# Side-chain edits in a minibinder against a bacterial transcriptional repressor

The target is a bacterial transcriptional repressor.

Target sequence: MRRGIVKPENVKETTQLGQRQTRQRDAVLSVISEASGPLSVPEIHQRATEKQIGIGIATIYRTLKLLQENAQIHAVILPSGESRFEPARLGHHEHFQCRKCSQVFDIHACPLNLPRNTTLEGGFVVEDHELTLYGTCPTCVA

Starting minibinder sequence: GDDDDANRLYIEPTVDGNILTIRVTFDGETEASVVRARLRDNTVTARARVRLPDGIEILVVLRLRLRRLR

This is the structural model for those sequences.
């Protein structure tokens, strides 16, 4: 008896929670992947609701952490300090934020030639860059 | 005014000493918007405002993450 005491209820609850987390992860990733640019947590929640996916804000935060840990998404920190989330991608891309509607769009052409590991004077090495353009999107120009 | 290559934006960062300089030009223009930021820590941000002849204004924000060699 000594080593046979594993509480089956705890094992079943852990397995059921893990399966639920997997489905929630897929739902959040789907919302993020269908977007034309990185999404905030409120935007993720709104789009999930529009797809009739019943997922709460707190669960979205936890799911985003898991997706980041699995390298399926990464956070985009806008110059305002606001975080948005997009799929992890192999290629580099930039962002455009509309000043009127605040929506963020992906830009796939990089006008900046500053590759990772470029050494700058003063003993600095470029680990990464983020370029954000601000203007008025086509919808808001009308 | 977005014929051939009129929609190209060029961003040229240069470093001189501890100063990051960003030059931003729109294709077909001779004048650049220039802004400078000091390189000091793990993150530096430079902002350049570009005003096109037809009144369109674009703000360019470049954020670098850096690592010190020593």
């Amino acid at each position: 008896m000594r080593r046979g005491i594993v509480k089956p209820e705890n094992v079943k609850e852990t397995t059921q929670l893990g399966q639920r987390q997997t489905r929630q992860r897929d739902a959040v990733l789907s919302v993020i992947s269908e977007a034309s640019g990185p999404l905030s947590v409120p935007e993720i929640h709104q789009r999930a609701t529009e797809k009739q996916i019943g997922i709460g804000i707190a669960t979205i935060y936890r799911t985003l952490k898991l997706l980041q840990e699995n390298a399926q998404i990464h956070a985009v920190i806008l110059p305002s300090g606001e975080s948005r989330f997009e799929p992890a991608r192999l290629g580099h891309h930039e962002h455009f934020q509309c000043r009127k509607c605040s929506q963020v769009f992906d830009i796939h052409a990089c006008p900046l030639n500053l590759p990772r590991n470029t050494t700058l004077e003063g003993g600095f090495v470029v680990e990464d860059h983020e370029l954000t353009l601000y203007g008025t999107c086509p919808t808001c120009v009308a | 005014g977005d014929d051939d290559d009129a929609n190209r934006l060029y961003i040229e960062p240069t470093v001189d000493g501890n100063i990051l300089t960003i030059r931003v030009t729109f294709d077909g223009e001779t004048e650049a918007s220039v802004v400078r930021a000091r390189l000091r820590d793990n993150t530096v941000t430079a902002r350049a405002r570009v005003r096109l002849p037809d009144g369109i204004e674009i703000l360019v924000v470049l954020r670098l993450r850096l690592r010190r060699l020593r």

All structures and binding outcomes described here are computational estimates, and none has been measured.

## 1. Design with R67M

R67, on the binder's fifth strand, makes a backbone hydrogen bond with target V125, lies against V125 and E127, and forms a salt bridge with E127. Replacing it with methionine is predicted to be neutral. M67 keeps the backbone bond and rests on E127, so the salt bridge appears dispensable. The starting sequence remains the best design so far.

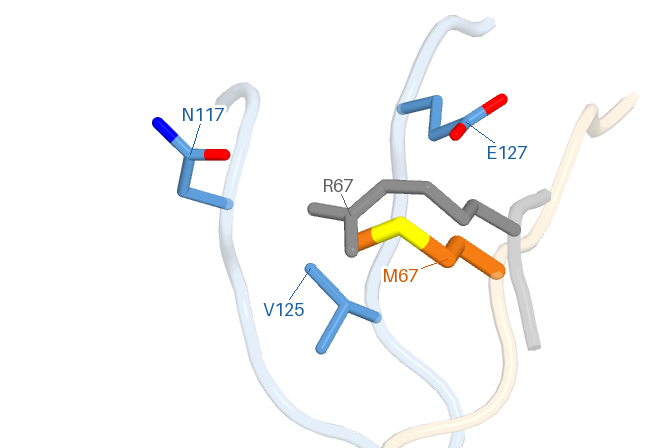
R67M is shown with target N117, V125 and E127, with the old side chain in gray, the new one in orange and target residues in blue. These views use one predicted model apiece and draw its polar contacts as dashes; the text counts only contacts that most of the models share.

## 2. Design with I11F

On the binder's first strand, I11 contacts target L112 and L131. With phenylalanine here, predicted binding is about the same, and the edit is not kept. F11 meets both leucines and adds a hydrogen bond from its backbone to target N113. This nonpolar patch seems to accept a ring without rewarding it.

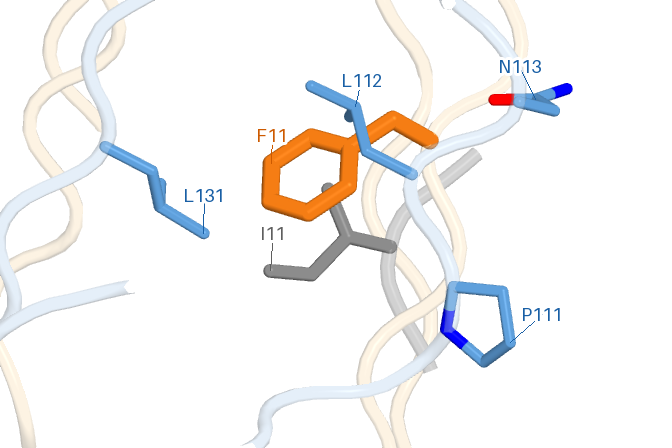
I11F is shown with target P111, L112, N113 and L131.

## 3. Design with V15L/L62Y

V15, on the first strand, touches target L120, while L62, on the fifth, sits against target L112, H129 and L131. Predicted affinity is essentially unchanged, so neither edit is retained. L15 only grazes L120, and Y62 keeps H129 and L131 but loses L112. The tyrosine ring may supply enough nonpolar surface to stand in for leucine.

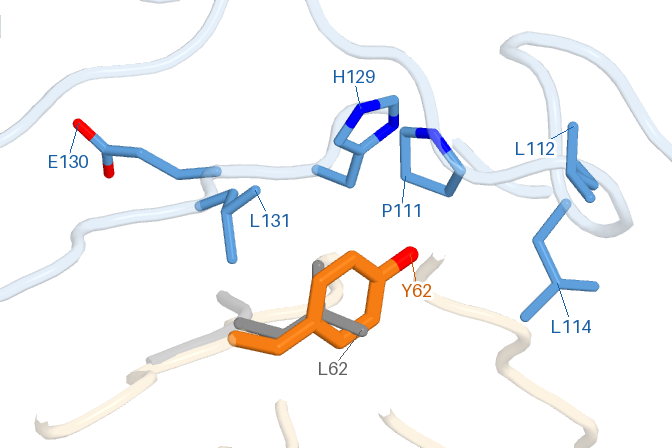
L62Y is shown with target P111, L112, L114, H129, E130 and L131.

## 4. Design with A6V

A6 lies in the binder's N-terminal loop and has no consistent contact with the target. With valine in its place, predicted binding is stronger, and this becomes the best design so far. V6 reaches target I107 and L133, and binder R65 gains contact with target E127. The branched side chain probably covers nonpolar surface that alanine is too short to reach.

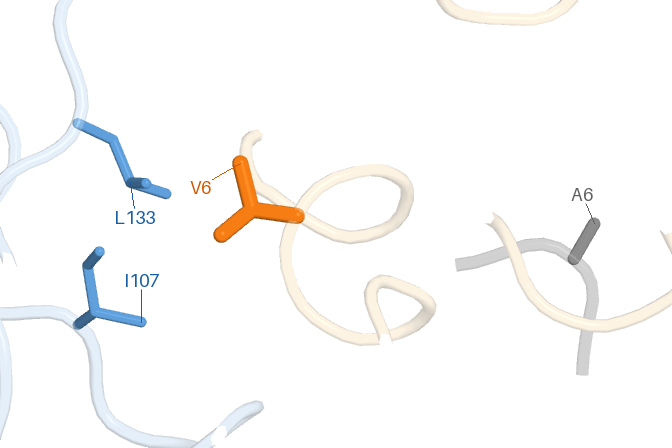
A6V is shown with target I107 and L133, with the old binder superposed on the new pose.

## 5. Design with L66F

The fifth-strand residue L66 rests on target F124 and V126. The phenylalanine variant is level by the score with the best design so far and is set aside. F66 extends to target L120 and V125 as well, while binder V15 and R67 gain contacts with target E121 and N117, respectively. Binder D16 also comes near the like-charged E121, which might offset the wider packing.

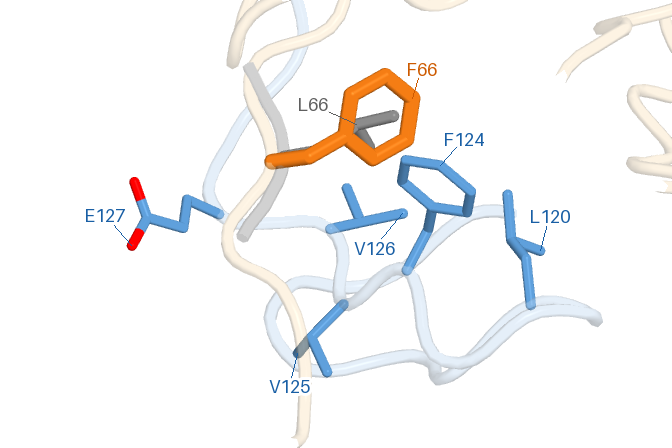
L66F is shown with target L120, F124, V125, V126 and E127.

## 6. Design with L69S

L69, in the binder's C-terminal loop, makes a backbone hydrogen bond with target G123 and leans on G123 and V125. Serine is predicted to be neutral and is not adopted. It gives up the packing but keeps the backbone bond and adds a hydrogen bond to the G123 backbone. At this end of the interface, the main chain may matter more than the side chain.

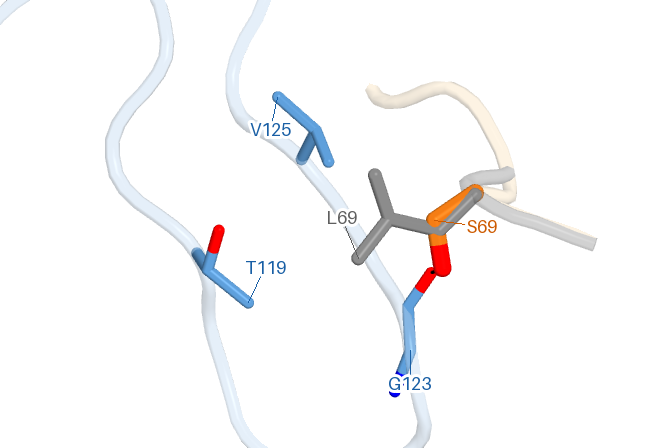
L69S is shown with target T119, G123 and V125.

## 7. Design with D3E/L64P

D3, in the N-terminal loop, has no stable target contact, whereas L64, midway along the fifth strand, packs against target L114 and H129. Predicted binding is weaker, and both edits are dropped. E3 brushes target F105 and P138, P64 makes only marginal contact with target L114, D128 and H129, and binder R63 gains hydrogen bonds to the backbone of target I77 and L78. Proline is the likelier cause, since it removes leucine's packing and suits strands poorly, but neither edit is tested alone.

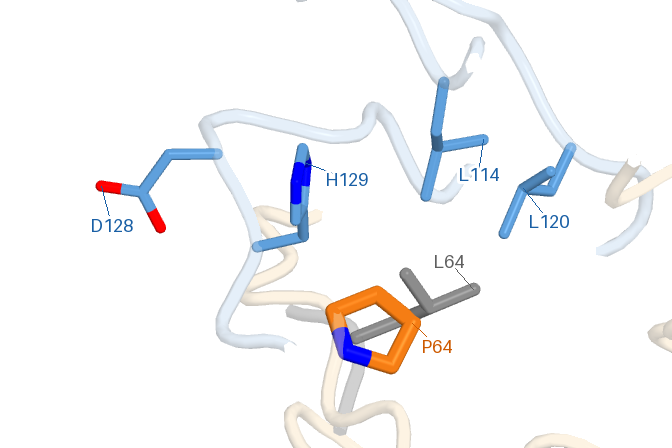
L64P is shown with target L114, L120, D128 and H129.

## 8. Design with I58L

I58, near the start of the fifth strand, has only glancing contact with target R99 and Y134. Leucine leaves predicted affinity about where it was and is not carried forward. L58 skims those residues along with target F96 and G135, suggesting that neither isomer contributes much here.

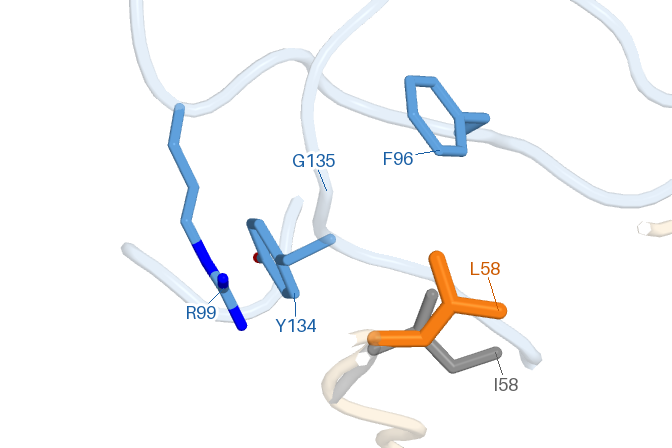
I58L is shown with target F96, R99, Y134 and G135.

## 9. Design with D4F/D16H

Neither D4, in the N-terminal loop, nor D16, on the first strand, contacts the target consistently in the best design so far. The double edit is superior by the score, and both changes are carried forward alongside A6V.

F4 settles on target L133, while H16 has no steady partner. Binder V6 gains target P111, although binder N7 loses target A109 and binder L62 loses target H129. The ring may enlarge the nonpolar cluster around L133, and removing D16 may ease occasional repulsion from target E121. The pairing leaves the credit unresolved.

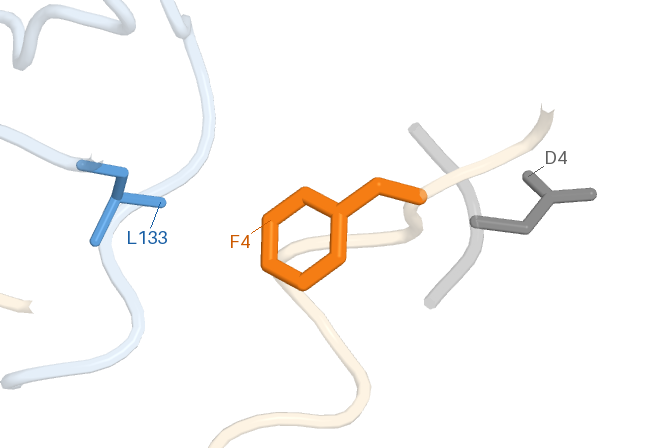
D4F is shown with target L133, with the old binder superposed on the new pose.

## 10. Design with L62N

At this stage, L62 on the fifth strand contacts target L112 and L131. Asparagine is predicted to be strongly deleterious and is rejected. N62 scarcely reaches target L112, H129, E130 and L131, and binder I11 loses both its backbone bond and its packing with target P111. A small polar amide probably leaves this hydrophobic patch poorly filled, loosening the neighboring contacts. The tolerance of tyrosine in design 3 suggests that nonpolar bulk matters more than leucine's exact shape.

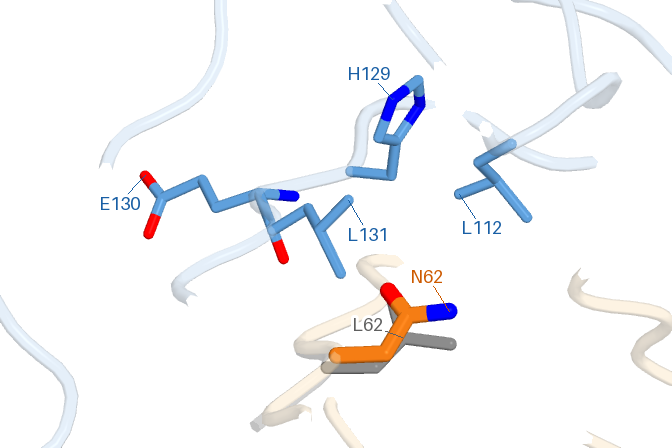
L62N is shown with target L112, H129, E130 and L131.

## 11. Design with V6A/V35K

The loop residue V6 now lies against target I107 and P111, while V35, on the third strand, has no regular target contact. Predicted binding changes little, so both valines stay. A6 only brushes target I107, A109 and P111, K35 finds no partner, and binder H16 forms a hydrogen bond with target E121. Given the gain in design 4, F4 may now partly cover for valine at position 6, although the second edit clouds that reading.

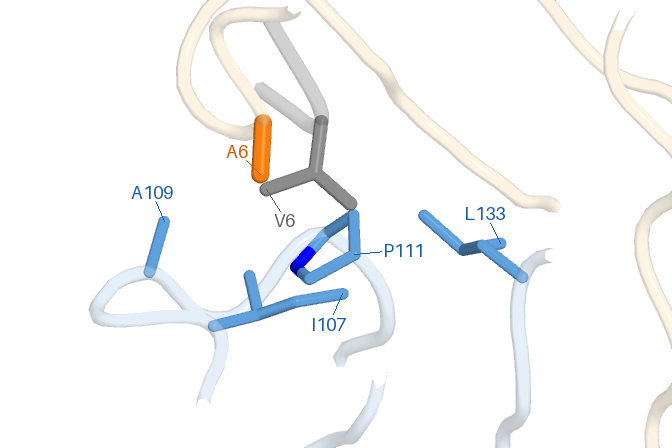
V6A is shown with target I107, A109, P111 and L133.

## 12. Design with D2E/L39W

D2, in the N-terminal loop, grazes target V141, and L39, in another binder loop, touches target F124. The pair is predicted to be neutral and is not kept. E2 has no lasting contact, and W39 still meets only F124, so its extra bulk seems to add little. Binder H16 bonds with target E121, while binder R65 loses its salt bridge to target E127.

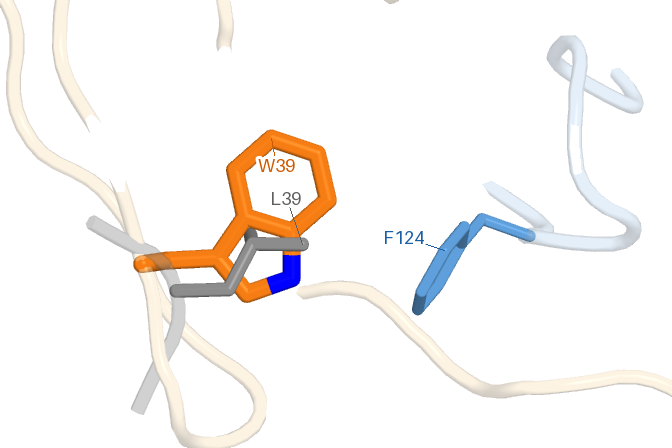
L39W is shown with target F124.

## 13. Design with R65S/R67H

Both arginines lie on the fifth strand. R65 makes backbone bonds, packing contacts and salt bridges with target E127 and D128, while R67 pairs with the target V125 backbone, lies against V125 and E127, and bridges to E127. The edited design is comparable by the score, and the arginines are retained.

S65 keeps only the backbone bonds. H67 keeps its backbone bond and packing, with a hydrogen bond to E127 replacing the salt bridge. Main-chain pairing thus appears to matter more here than the ion pairs, perhaps because water competes for the charges.

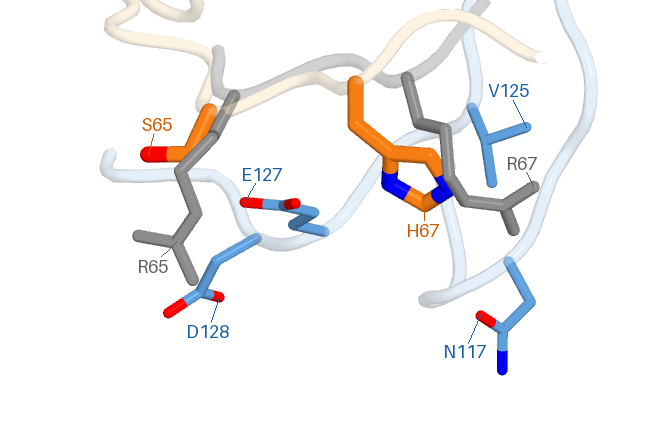
R65S/R67H is shown with target N117, V125, E127 and D128.

## 14. Design with L9S

L9, on the first strand, rests against target L133. With serine, predicted affinity is lower, so leucine stays. S9 loses L133 and makes only faint contact with target P111. The short polar side chain probably leaves a gap in the hydrophobic cluster that L9 shares with binder F4 and V60.

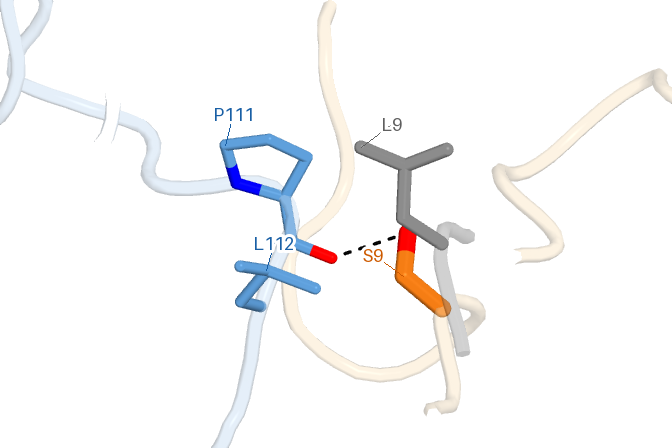
L9S is shown with target P111 and L112, with the old binder superposed on the new pose.

## 15. Design with R67K

R67 still pairs with the target V125 backbone, packs against V125 and E127, and forms its salt bridge with E127. Lysine makes no appreciable difference to predicted binding and is not adopted. Despite its charge, K67 behaves like methionine, keeping the backbone bond and E127 packing without the salt bridge. All three replacements preserve that backbone bond, which may explain the tolerance.

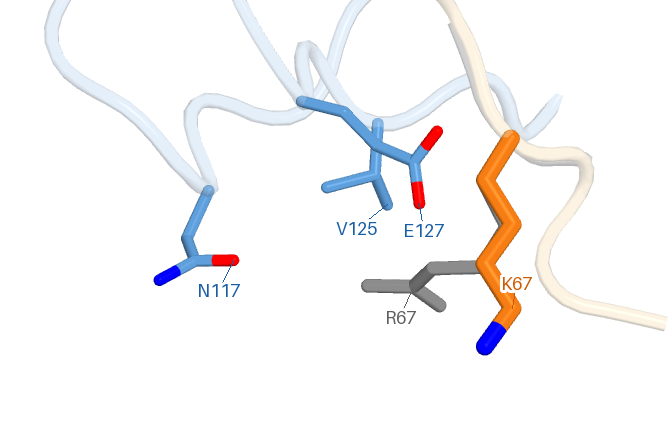
R67K is shown with target N117, V125 and E127.

## 16. Design with L39I

The loop residue L39 has target F124 as its only partner. Isoleucine is predicted to be beneficial, making this the best design so far. I39 also contacts F124, and binder H16 bonds with target E121. That bond appears in the neutral designs 11 and 12 too, so the contacts do not explain the gain. Branching nearer the backbone might steady the loop or fit the ring better than leucine or tryptophan does.

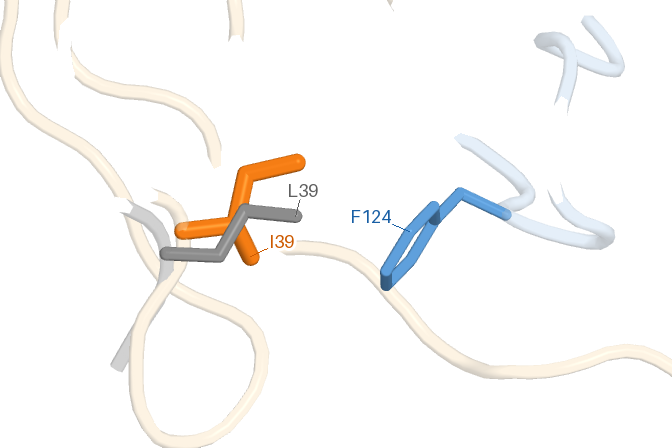
L39I is shown with target F124.

## 17. Design with V60A/L66F

On the fifth strand, V60 touches target L133, and L66 touches target F124 and V126. Predicted affinity holds roughly steady, and neither edit is kept. A60 has only slight contact with target L131, T132 and L133. F66 again spreads to target L120 and V125, and binder R68 gains a hydrogen bond to the target G122 backbone. Since L66F alone is neutral in design 5, V60 may be less essential than L9, though compensation is possible.

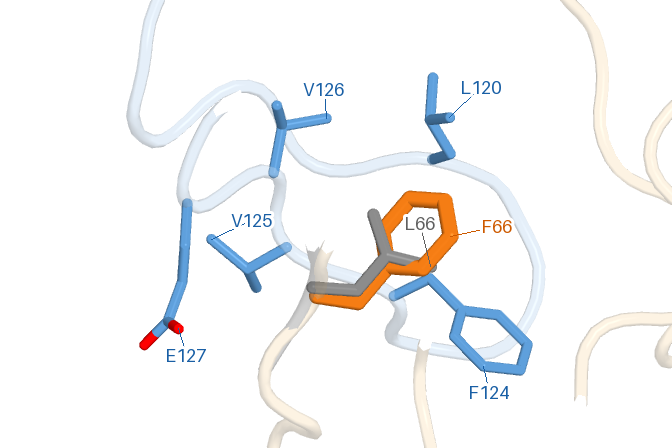
L66F is shown with target L120, F124, V125, V126 and E127.

## 18. Design with I22V

I22, on the binder's second strand, has no persistent target contact. Shortening it to valine is predicted to be neutral, and isoleucine stays. V22 is likewise out of contact, consistent with a conservative change away from the interface.

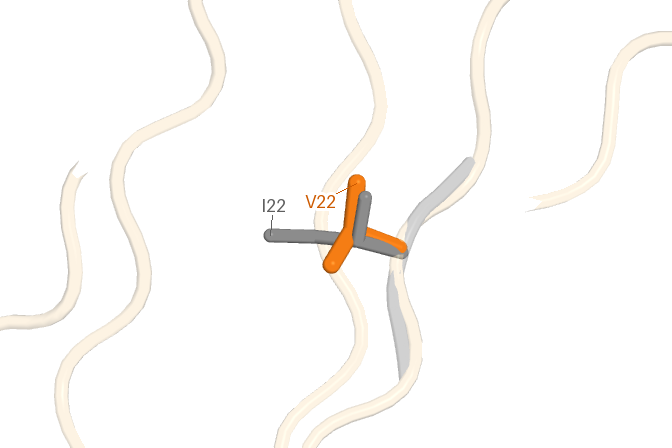
I22V is shown with no target residue near enough to draw.

## The best design and what the target favors

The best design overall is design 16, which carries D4F/A6V/D16H/L39I. Its predicted binding is much stronger than that of the starting sequence, and its interface is modelled with confidence.

Final minibinder sequence: GDDFDVNRLYIEPTVHGNILTIRVTFDGETEASVVRARIRDNTVTARARVRLPDGIEILVVLRLRLRRLR

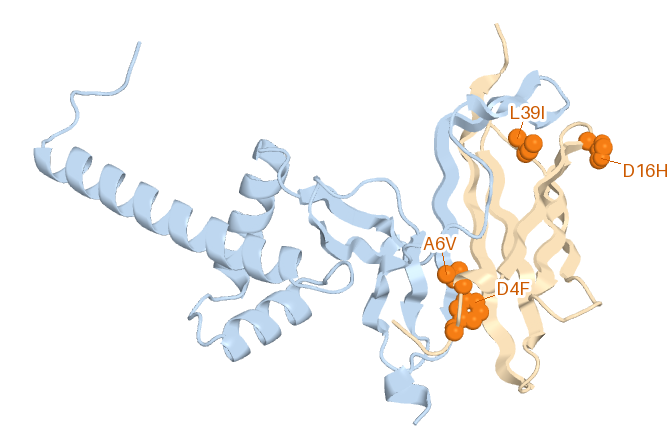
The whole final complex is shown with the target in pale blue, the binder in pale orange and the side chains that differ from the start as orange spheres.

The predictions favor a binder that pairs a strand with the target's backbone. Binder residues 59, 61, 63, 65, 67 and 69 make main-chain hydrogen bonds along the target from Y134 to G123. Proline within this strand is probably best avoided, whereas the salt bridges from binder positions 65 and 67 appear optional.

Beside this pairing, the predictions favor nonpolar side chains. Binder position 62, facing target L112 and its neighbors, needs a bulky residue such as leucine, and position 9 needs hydrophobic contact with target L133. Small polar residues at either are predicted to be deleterious, especially at 62. Leucine at binder position 64, against target L114 and H129, is also worth preserving.

At the edges, the predictions favor binder V6 against target I107 and I39 against target F124, together with the combination of F4 near target L133 and H16 near target E121. Enlarging side chains that already pack, as at binder positions 11, 39 and 66, brings no predicted gain.